Antibody recognition of a Brevundimonas PilZ domain-containing protein

The surface that the antibody covered on this PilZ domain-containing protein from Brevundimonas was built mainly from beta strands and their connecting loops, with a helical stretch near the amino terminus at one edge. Arginines and lysines lay among aliphatic side chains, a few acids and a tryptophan.

Target sequence: MSIERRLEPRSAIEGRALIVAPAVEHTCRLIDQSRSGLRIRLDRSVSLPREGFIVDLPTGIATPVQIVWQKGMEAGLKRTGEGATLRGLVPSRLIAVRDAWQRAGGR

Starting antibody Fv: VH: QITLKESGPTLVKPTQTLTLTCTFSGFSLSNTDVDISWIRQPPGKALEWLASIGYDDDGYNNPSLKSRLTVTKDTSKNQVVLTMTNMDPVDTATYYCARSLYDPTVPVGFDIWGQGTLVTVSS VL: DIQMTQSPSSLSTSVGDRVTITCRASQDIDSAFAWYQQKPGKAPKLLIYAADNLQSGVASRFSGSGSGTDFTFTISSLQPEDVATYFCQQVYQYPYTFGQGTKLEIK

Structure prediction before any mutation:
Amino acid sequence: MSIERRLEPRSAIEGRALIVAPAVEHTCRLIDQSRSGLRIRLDRSVSLPREGFIVDLPTGIATPVQIVWQKGMEAGLKRTGEGATLRGLVPSRLIAVRDAWQRAGGR
Amino acid sequence: QITLKESGPTLVKPTQTLTLTCTFSGFSLSNTDVDISWIRQPPGKALEWLASIGYDDDGYNNPSLKSRLTVTKDTSKNQVVLTMTNMDPVDTATYYCARSLYDPTVPVGFDIWGQGTLVTVSS
Amino acid sequence: DIQMTQSPSSLSTSVGDRVTITCRASQDIDSAFAWYQQKPGKAPKLLIYAADNLQSGVASRFSGSGSGTDFTFTISSLQPEDVATYFCQQVYQYPYTFGQGTKLEIK
Repeated sequence: MSIERRLEPRSAIEGRALIVAPAVEHTCRLIDQSRSGLRIRLDRSVSLPREGFIVDLPTGIATPVQIVWQKGMEAGLKRTGEGATLRGLVPSRLIAVRDAWQRAGGR
Repeated sequence: QITLKESGPTLVKPTQTLTLTCTFSGFSLSNTDVDISWIRQPPGKALEWLASIGYDDDGYNNPSLKSRLTVTKDTSKNQVVLTMTNMDPVDTATYYCARSLYDPTVPVGFDIWGQGTLVTVSS
Repeated sequence: DIQMTQSPSSLSTSVGDRVTITCRASQDIDSAFAWYQQKPGKAPKLLIYAADNLQSGVASRFSGSGSGTDFTFTISSLQPEDVATYFCQQVYQYPYTFGQGTKLEIK
């Protein structure tokens, strides 16, 4: 593989997450990440909207994202803001996301 | 050095099955960052994506060709095989294999192409 | 499926001229977009990836811009060796699709 590609440094990650958007609530696995983005694998082939949240299931940290590509059951996400905890009091814009996280077993 | 090369028959009769092999070197499909794709181009016409396969053992096929396509891999031999059933004269095209690269936010597209092989479908 | 509409279909101009080719995606694809050059009898060659990134080894007179649905390819000063057909492509999701091509000729 060429070292001279214009790509950000990446690190492998392991983790379970939830992708949340209007009419979308699906578990996925985190494959790897860079400073600006994440690569995920869904448990089924679904069409993802352009914007949503990625929730790290164990920590309850929700990060706003945009879908920048999707192939098969994998997708690339660009982080569009800082992660926020879903534990405790959350802004009104995150209530639906916290509800989705709790439905997926988050505490 | 990264290379890809298509091999297989150049003449196929209507209704026969086409089998093409892409032999590559300089990278591995066990790397989750790369896929091999098959793309064809009828003479004087646009490129058409046919199928892709990468780390996932299952291939992904262009739905416009329905069940005619099968893509498989042999990672130990650095080969990807395209099978296309029920060939017709309209399938006459140059067939390419190409590598695509992925990064969480930078899908590169097809950065390395084979030279292509013209497949003619004729009685 | 994402339709890629490329314009113009052909173009004839003079050495040293600025060349502009446009491509429109039928839906938002962020920057999952590439430009290719293809000379007769040859495979396509990647020129621009992720809408505006110059591939290694490609001359600096080539550039790309755009995000979302509208993309532009520019040759700042046309050279004789730039006679070719140029294709746009989305790599946002399967099935991957290409524009019809722009045949570039010199007067």

All structures and changes in binding described here were computed, and none was measured. Antibody residues are marked VH or VL and numbered sequentially along each chain, not by an antibody scheme. Each variant was made from, and compared with, the best design so far.

1. VH Y102A + VH P104K, both in CDR-H3, was predicted to impair binding severely. VH Y102 had rested on target W69 and K71, while VH P104 fitted against R10, Q33, G37 and L38. The variant could not be placed reliably on the target. Removing an aromatic ring and bringing a positive charge near R10 were both plausible causes.

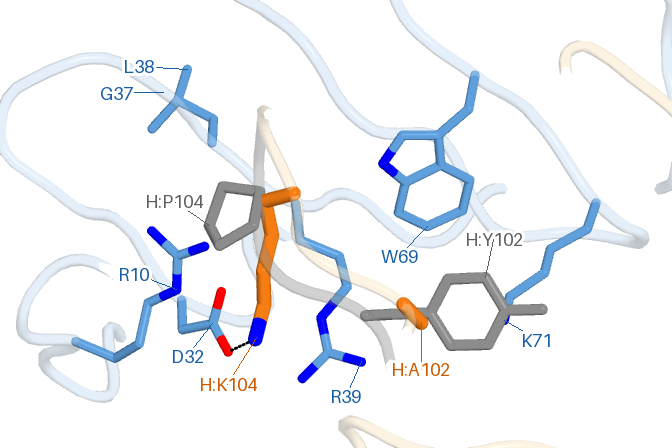
VH P104K + VH Y102A near target R10, W69 and K71, with old side chains gray, new ones orange and target residues blue. In every panel, a dashed line is a polar contact in that particular model; the text counts only contacts that most of the models share.

2. VH Y60R + VH D103G + VL Y49N led to a large predicted impairment of binding. VH Y60 in CDR-H2 had touched target G72, VH D103 in CDR-H3 had lain against L7 and R10, and framework VL Y49 had met R6. No dependable complex emerged, but adding an arginine while deleting an acid probably suited this basic surface poorly.

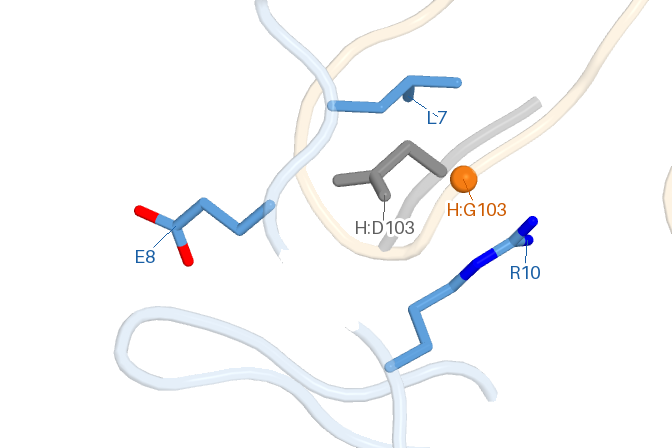
VH D103G beside target L7, E8 and R10.

3. With VH Y60G + VH T105V + VL D30E, predicted binding was greatly impaired. Valine lacked the hydroxyl available to VH T105 for its hydrogen bond with target S36, and glycine removed the ring beside G72. Glutamate lengthened the CDR-L1 acid that had formed salt bridges with R50 and K78. The new arrangement was too uncertain to show which change mattered.

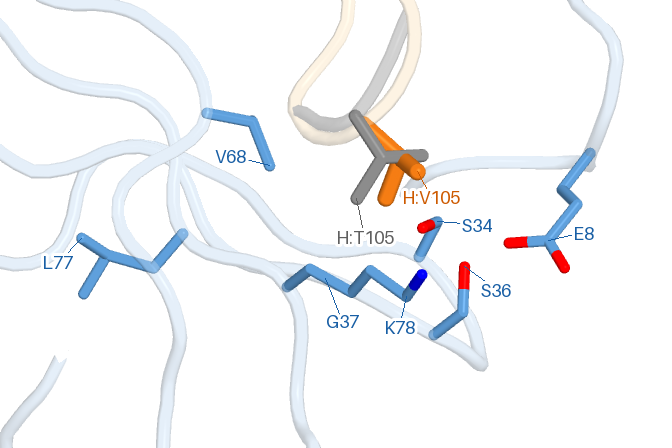
VH T105V with target S34, S36 and K78.

4. VH D33G + VH D103A + VL Y96M was predicted to impair binding. VH D33 in CDR-H1 had paired with target R10 and R39, and VH D103 had also contacted R10, whereas VL Y96 only grazed K71. Stripping two acids from around R10 seemed the likelier cause, although the variant's own contacts could not be established.

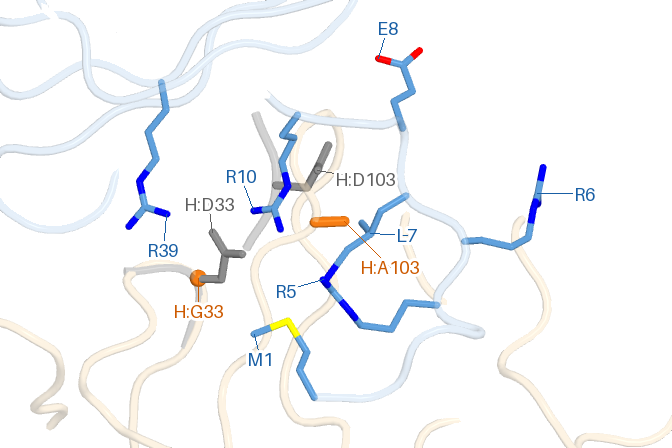
VH D33G + VH D103A, overlaid on the earlier design's pose, near target L7, R10 and R39.

5. VH L101Q + VH P104Y + VL Y92W sharply impaired modelled binding. VH L101 had been marginal, but VL Y92 in CDR-L3 had spread across target R50, I67, V68 and W69. The model found no trustworthy fit, perhaps because larger rings crowded that site or the one around VH P104.

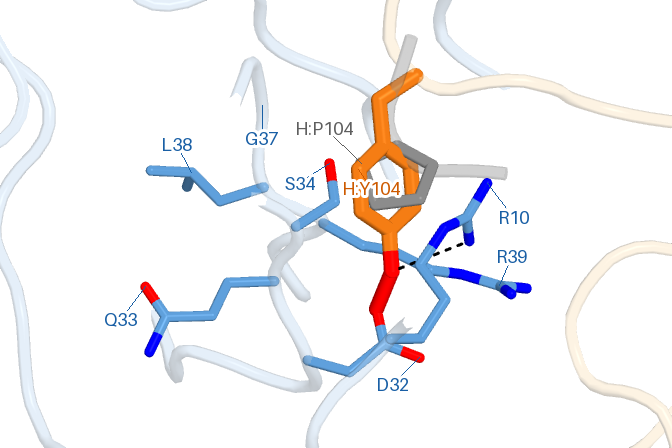
VH P104Y among target R10, Q33, G37 and L38.

6. VH G26I + VL A32M + VL Y92W was predicted to impair binding strongly. VH G26 had just reached target M1, and VL A32 had brushed V68, which VL Y92 also contacted. Enlarging two neighbours of V68 may have overfilled the space, though there was no reliable structure to confirm it.

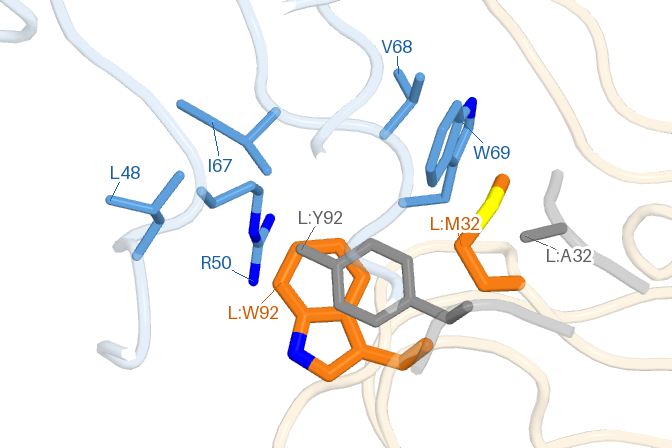
VL Y92W + VL A32M beside target R50, I67, V68 and W69.

7. For VH D103L + VL Y49D, the prediction was a major impairment of binding. Leucine kept roughly the shape of aspartate but withdrew its charge from beside target R10, while the VL mutation removed the ring lying against R6. How this variant would sit on the target remained unclear.

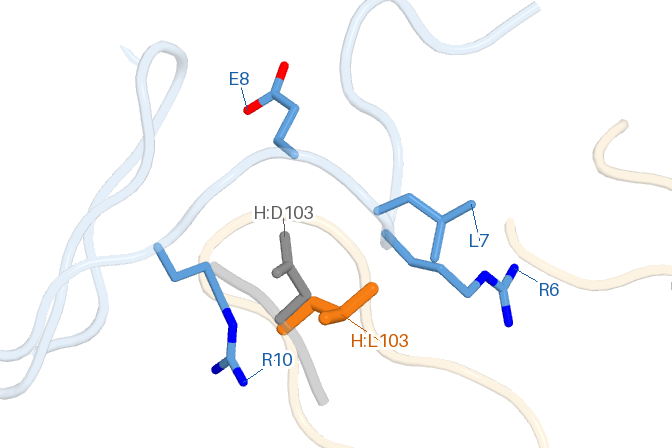
VH D103L near target R6, L7 and R10.

8. VH D103M + VH P104W + VH V108I, all in CDR-H3, was predicted to impair binding. VH V108 had made no lasting contact, while the other two had lain against target R10 and hydrogen-bonded to W69 through their backbones. The new contacts were uncertain, but replacing an acid and a rigid proline with bulky side chains may have distorted the loop.

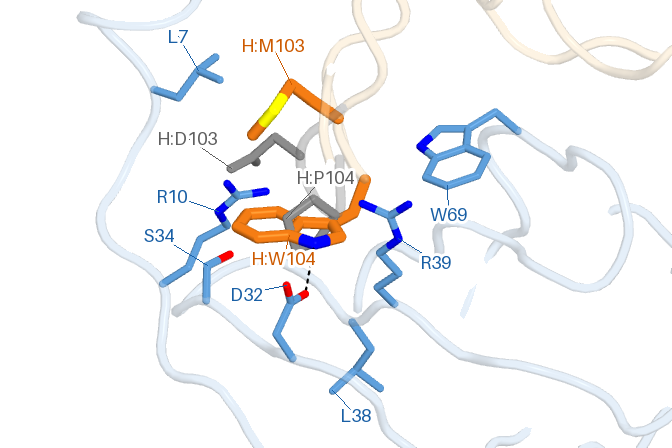
VH P104W + VH D103M with target L7, R10, L38 and W69.

9. VH D56R + VL Y92K impaired binding in the model. In CDR-H2, VH R56 exchanged a salt bridge with target R41 for one with E74 and touched I31, but brought its charge close to R39. VL K92 retained the backbone hydrogen bond with Q70 yet no longer covered R50 or W69, and VL D30 lost its bridge to K78. Charge repulsion and reduced packing probably outweighed the new contacts.

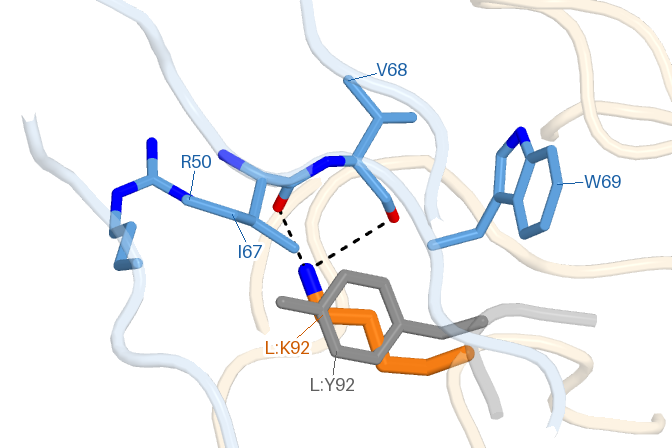
VL Y92K facing target R50, I67, V68 and W69.

10. VL Y49D + VL N53D was predicted to leave binding essentially unchanged, so the starting design was retained. VL D49 gave up the contact with target R6, and VL D53 in CDR-L2 merely skimmed M1 and S2, with contacts both gained and lost elsewhere. This edge appeared tolerant, which suggested that VH D103L had been the more damaging mutation in variant 7.

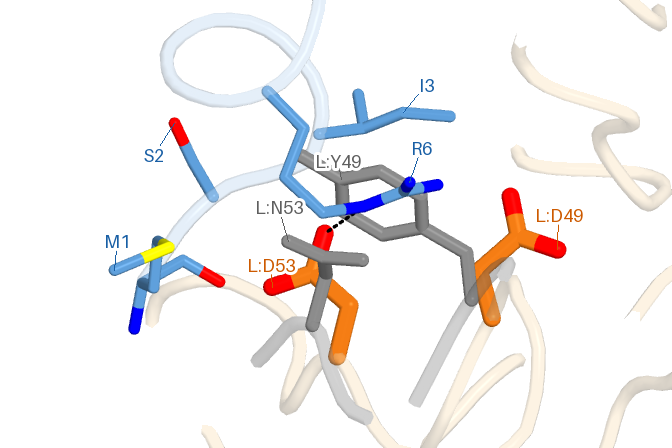
VL N53D + VL Y49D near target M1, S2 and R6.

11. VH T32I + VH Y102F was predicted to improve binding. In CDR-H1, VH I32 preserved the backbone hydrogen bond to target R39 and added packing against I31 and R39, although VH D33 lost its salt bridge to that arginine. VH F102 covered W69 and K71 as tyrosine had, so the hydroxyl seemed dispensable. The extra nonpolar contact was a plausible source of the gain, but the mutations were not tested apart. Both were carried forward.

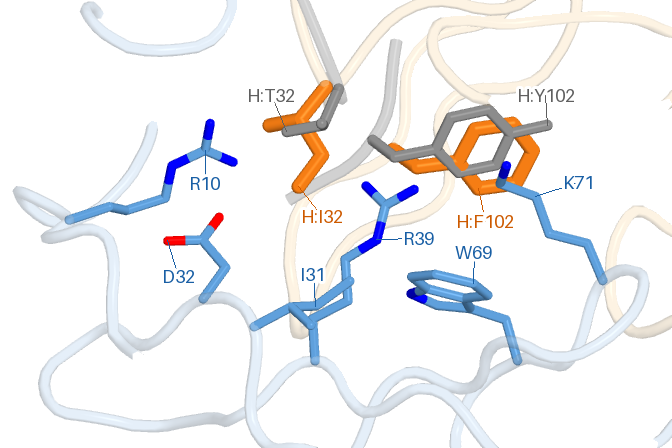
VH Y102F + VH T32I with target I31, R39, W69 and K71.

12. With VH Y60D + VH P107N + VL D30S, predicted binding improved, and this became the best design so far. VH D60 drew away from target G72, VH N107 in CDR-H3 stayed on W69, and VL S30 gave up the salt bridge to R50. These local changes did not explain the gain. CDR-H3 may have settled differently, since VH F102 and VH P104 now reached R39 and VH D103 hydrogen-bonded to the backbone of E8.

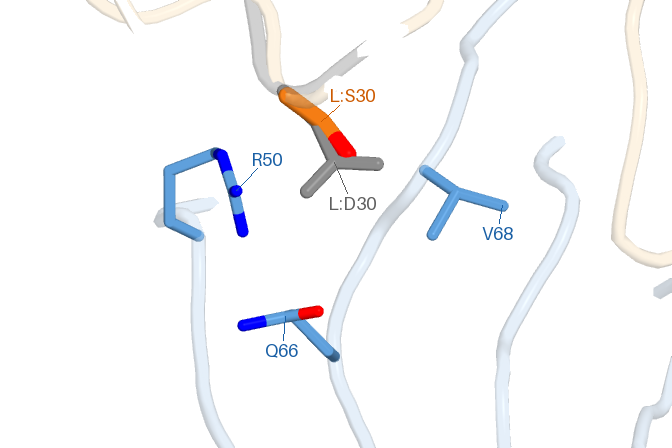
VL D30S beside target R50, Q66 and V68.

13. VH N107A + VL S30D + VL V91I was predicted to improve binding, and all three were kept. The restored VL D30 packed against target R50 and V68 and formed salt bridges with R50 and K78. VH A107 still met W69, which VL I91, like valine before it, only brushed. VL Q93 gained packing on Q70, while the CDR-H3 contacts added in variant 12 disappeared. The recovered charge pairs offered the simplest explanation, though their share was not isolated.

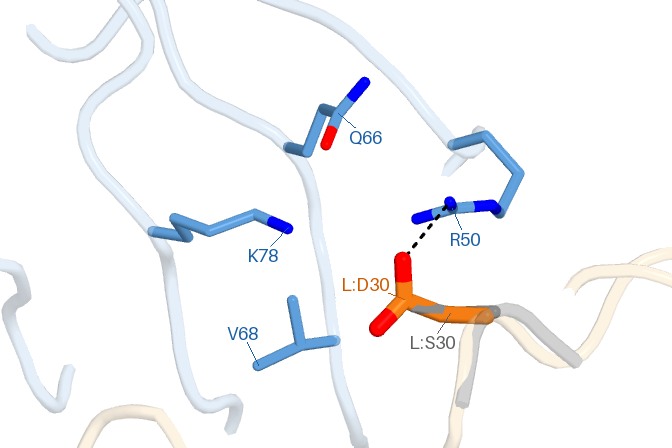
VL S30D with target R50, V68 and K78.

14. VH S100A + VL D30S + VL Q93D greatly impaired predicted binding. VL S30 still touched target R50 but lost both salt bridges, and VL D93 lost the hydrogen bond to Q70. VH position 100 had no stable contact in either form, yet VH D103 and VH P104 shed some packing. Since VL D30S had also been part of variant 12, its cost probably depended on the surrounding residues.

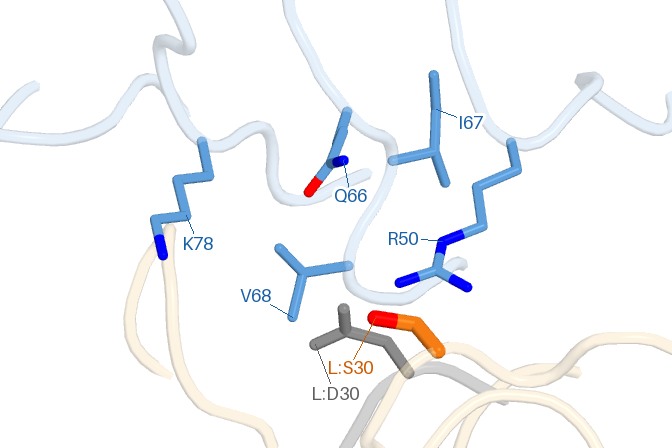
VL D30S near target R50, V68 and K78.

15. VH F102L + VL Y49E + VL Y92F was predicted to impair binding severely. VH L102 reached target R10 and R39 but left W69. VL F92 lost both the packing on R50 and the hydrogen bond to the backbone of I67, while VL position 49 remained peripheral. The loss of the VH ring, the VL hydroxyl or both may have been responsible.

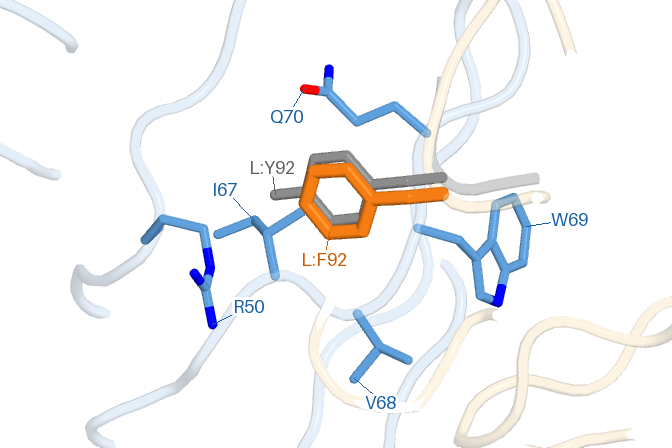
VL Y92F against target R50, I67, V68, W69 and Q70.

16. VH I32S + VL D30F + VL N53K brought a steep fall in predicted binding. VH S32 hydrogen-bonded to target D32 but no longer packed against I31 and R39. VL F30 lay against R50 with no charge to pair with it, and VL K53 found no steady partner. The variant seemed to lose by putting a polar group at a nonpolar contact and a nonpolar group at a charged one.

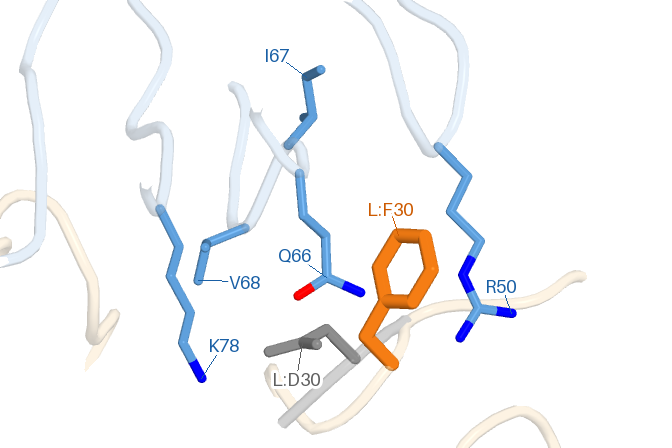
VL D30F beside target R50, V68 and K78.

17. VH I32E + VH T105I + VH A107Y was predicted to impair binding heavily, and no credible complex was obtained. Glutamate put a charge at the contact with target I31, near the acidic D32. Isoleucine removed a hydroxyl beside S36 and K78, and tyrosine added bulk where alanine had met W69. Any of these could have disturbed the fit.

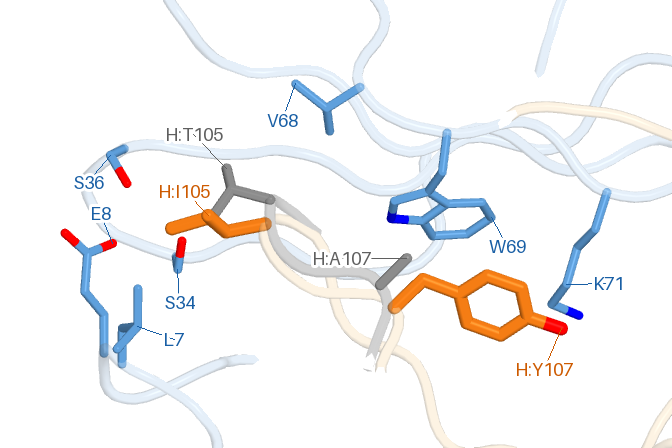
VH T105I + VH A107Y near target S36, V68 and W69.

18. For VH G59A + VL D30I + VL Y96W, the model predicted impaired binding. VH position 59 made no persistent contact before or after, and VL W96 packed more fully on target K71. VL I30 touched R50 and Q66 but could form no salt bridge with R50 or K78, a loss that the larger ring apparently did not offset.

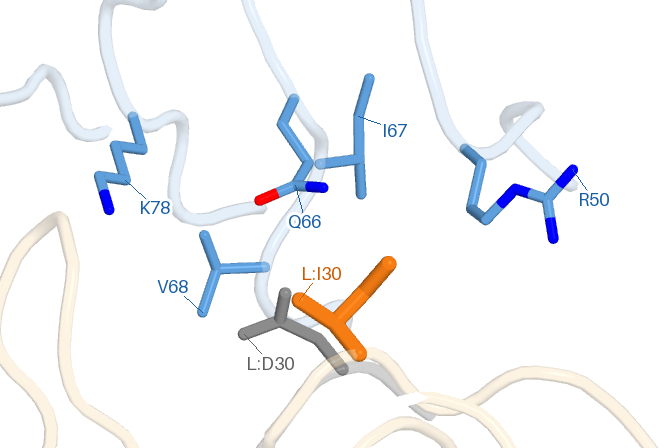
VL D30I with target R50, Q66 and K78.

The best design overall was variant 13, which differed from the start by VH T32I + VH Y60D + VH Y102F + VH P107A + VL V91I. Its interface was modelled with confidence, and it was predicted to bind far better than the starting antibody.

Final sequence: VH: QITLKESGPTLVKPTQTLTLTCTFSGFSLSNIDVDISWIRQPPGKALEWLASIGYDDDGDNNPSLKSRLTVTKDTSKNQVVLTMTNMDPVDTATYYCARSLFDPTVAVGFDIWGQGTLVTVSS VL: DIQMTQSPSSLSTSVGDRVTITCRASQDIDSAFAWYQQKPGKAPKLLIYAADNLQSGVASRFSGSGSGTDFTFTISSLQPEDVATYFCQQIYQYPYTFGQGTKLEIK

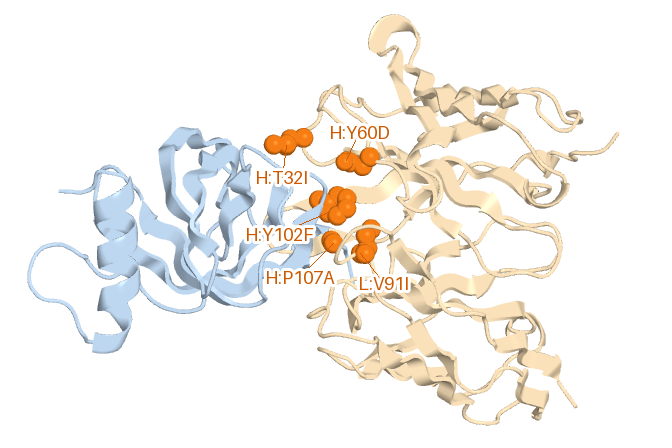
The final complex, with the target pale blue, the antibody pale orange and side chains that differ from the start as orange spheres.

The predictions favored a binder that met this target's basic residues with acids: VH D33 at R10, VH D35 at K71, VH D56 at R41, VL D28 at R50, and VL D30 at R50 and K78. They also favored aromatic rings around target W69, with phenylalanine at VH 102 and tyrosine at VL 92, whose hydroxyl could reach the backbone of I67. Nonpolar isoleucine at VH 32 suited I31 and R39. In CDR-H3, the preferred residues were compact: VH D103, VH P104, VH T105 and a small side chain at VH 107.

The changes to avoid were added bulk in that loop, new positive charges facing the target's arginines, and removal of the acids near R10. Replacing VL D30 usually accompanied weaker predicted binding, whereas VH 60, VL 49 and VL 53 appeared to accept aspartate. Because every variant combined mutations, these preferences for individual positions remained inferences.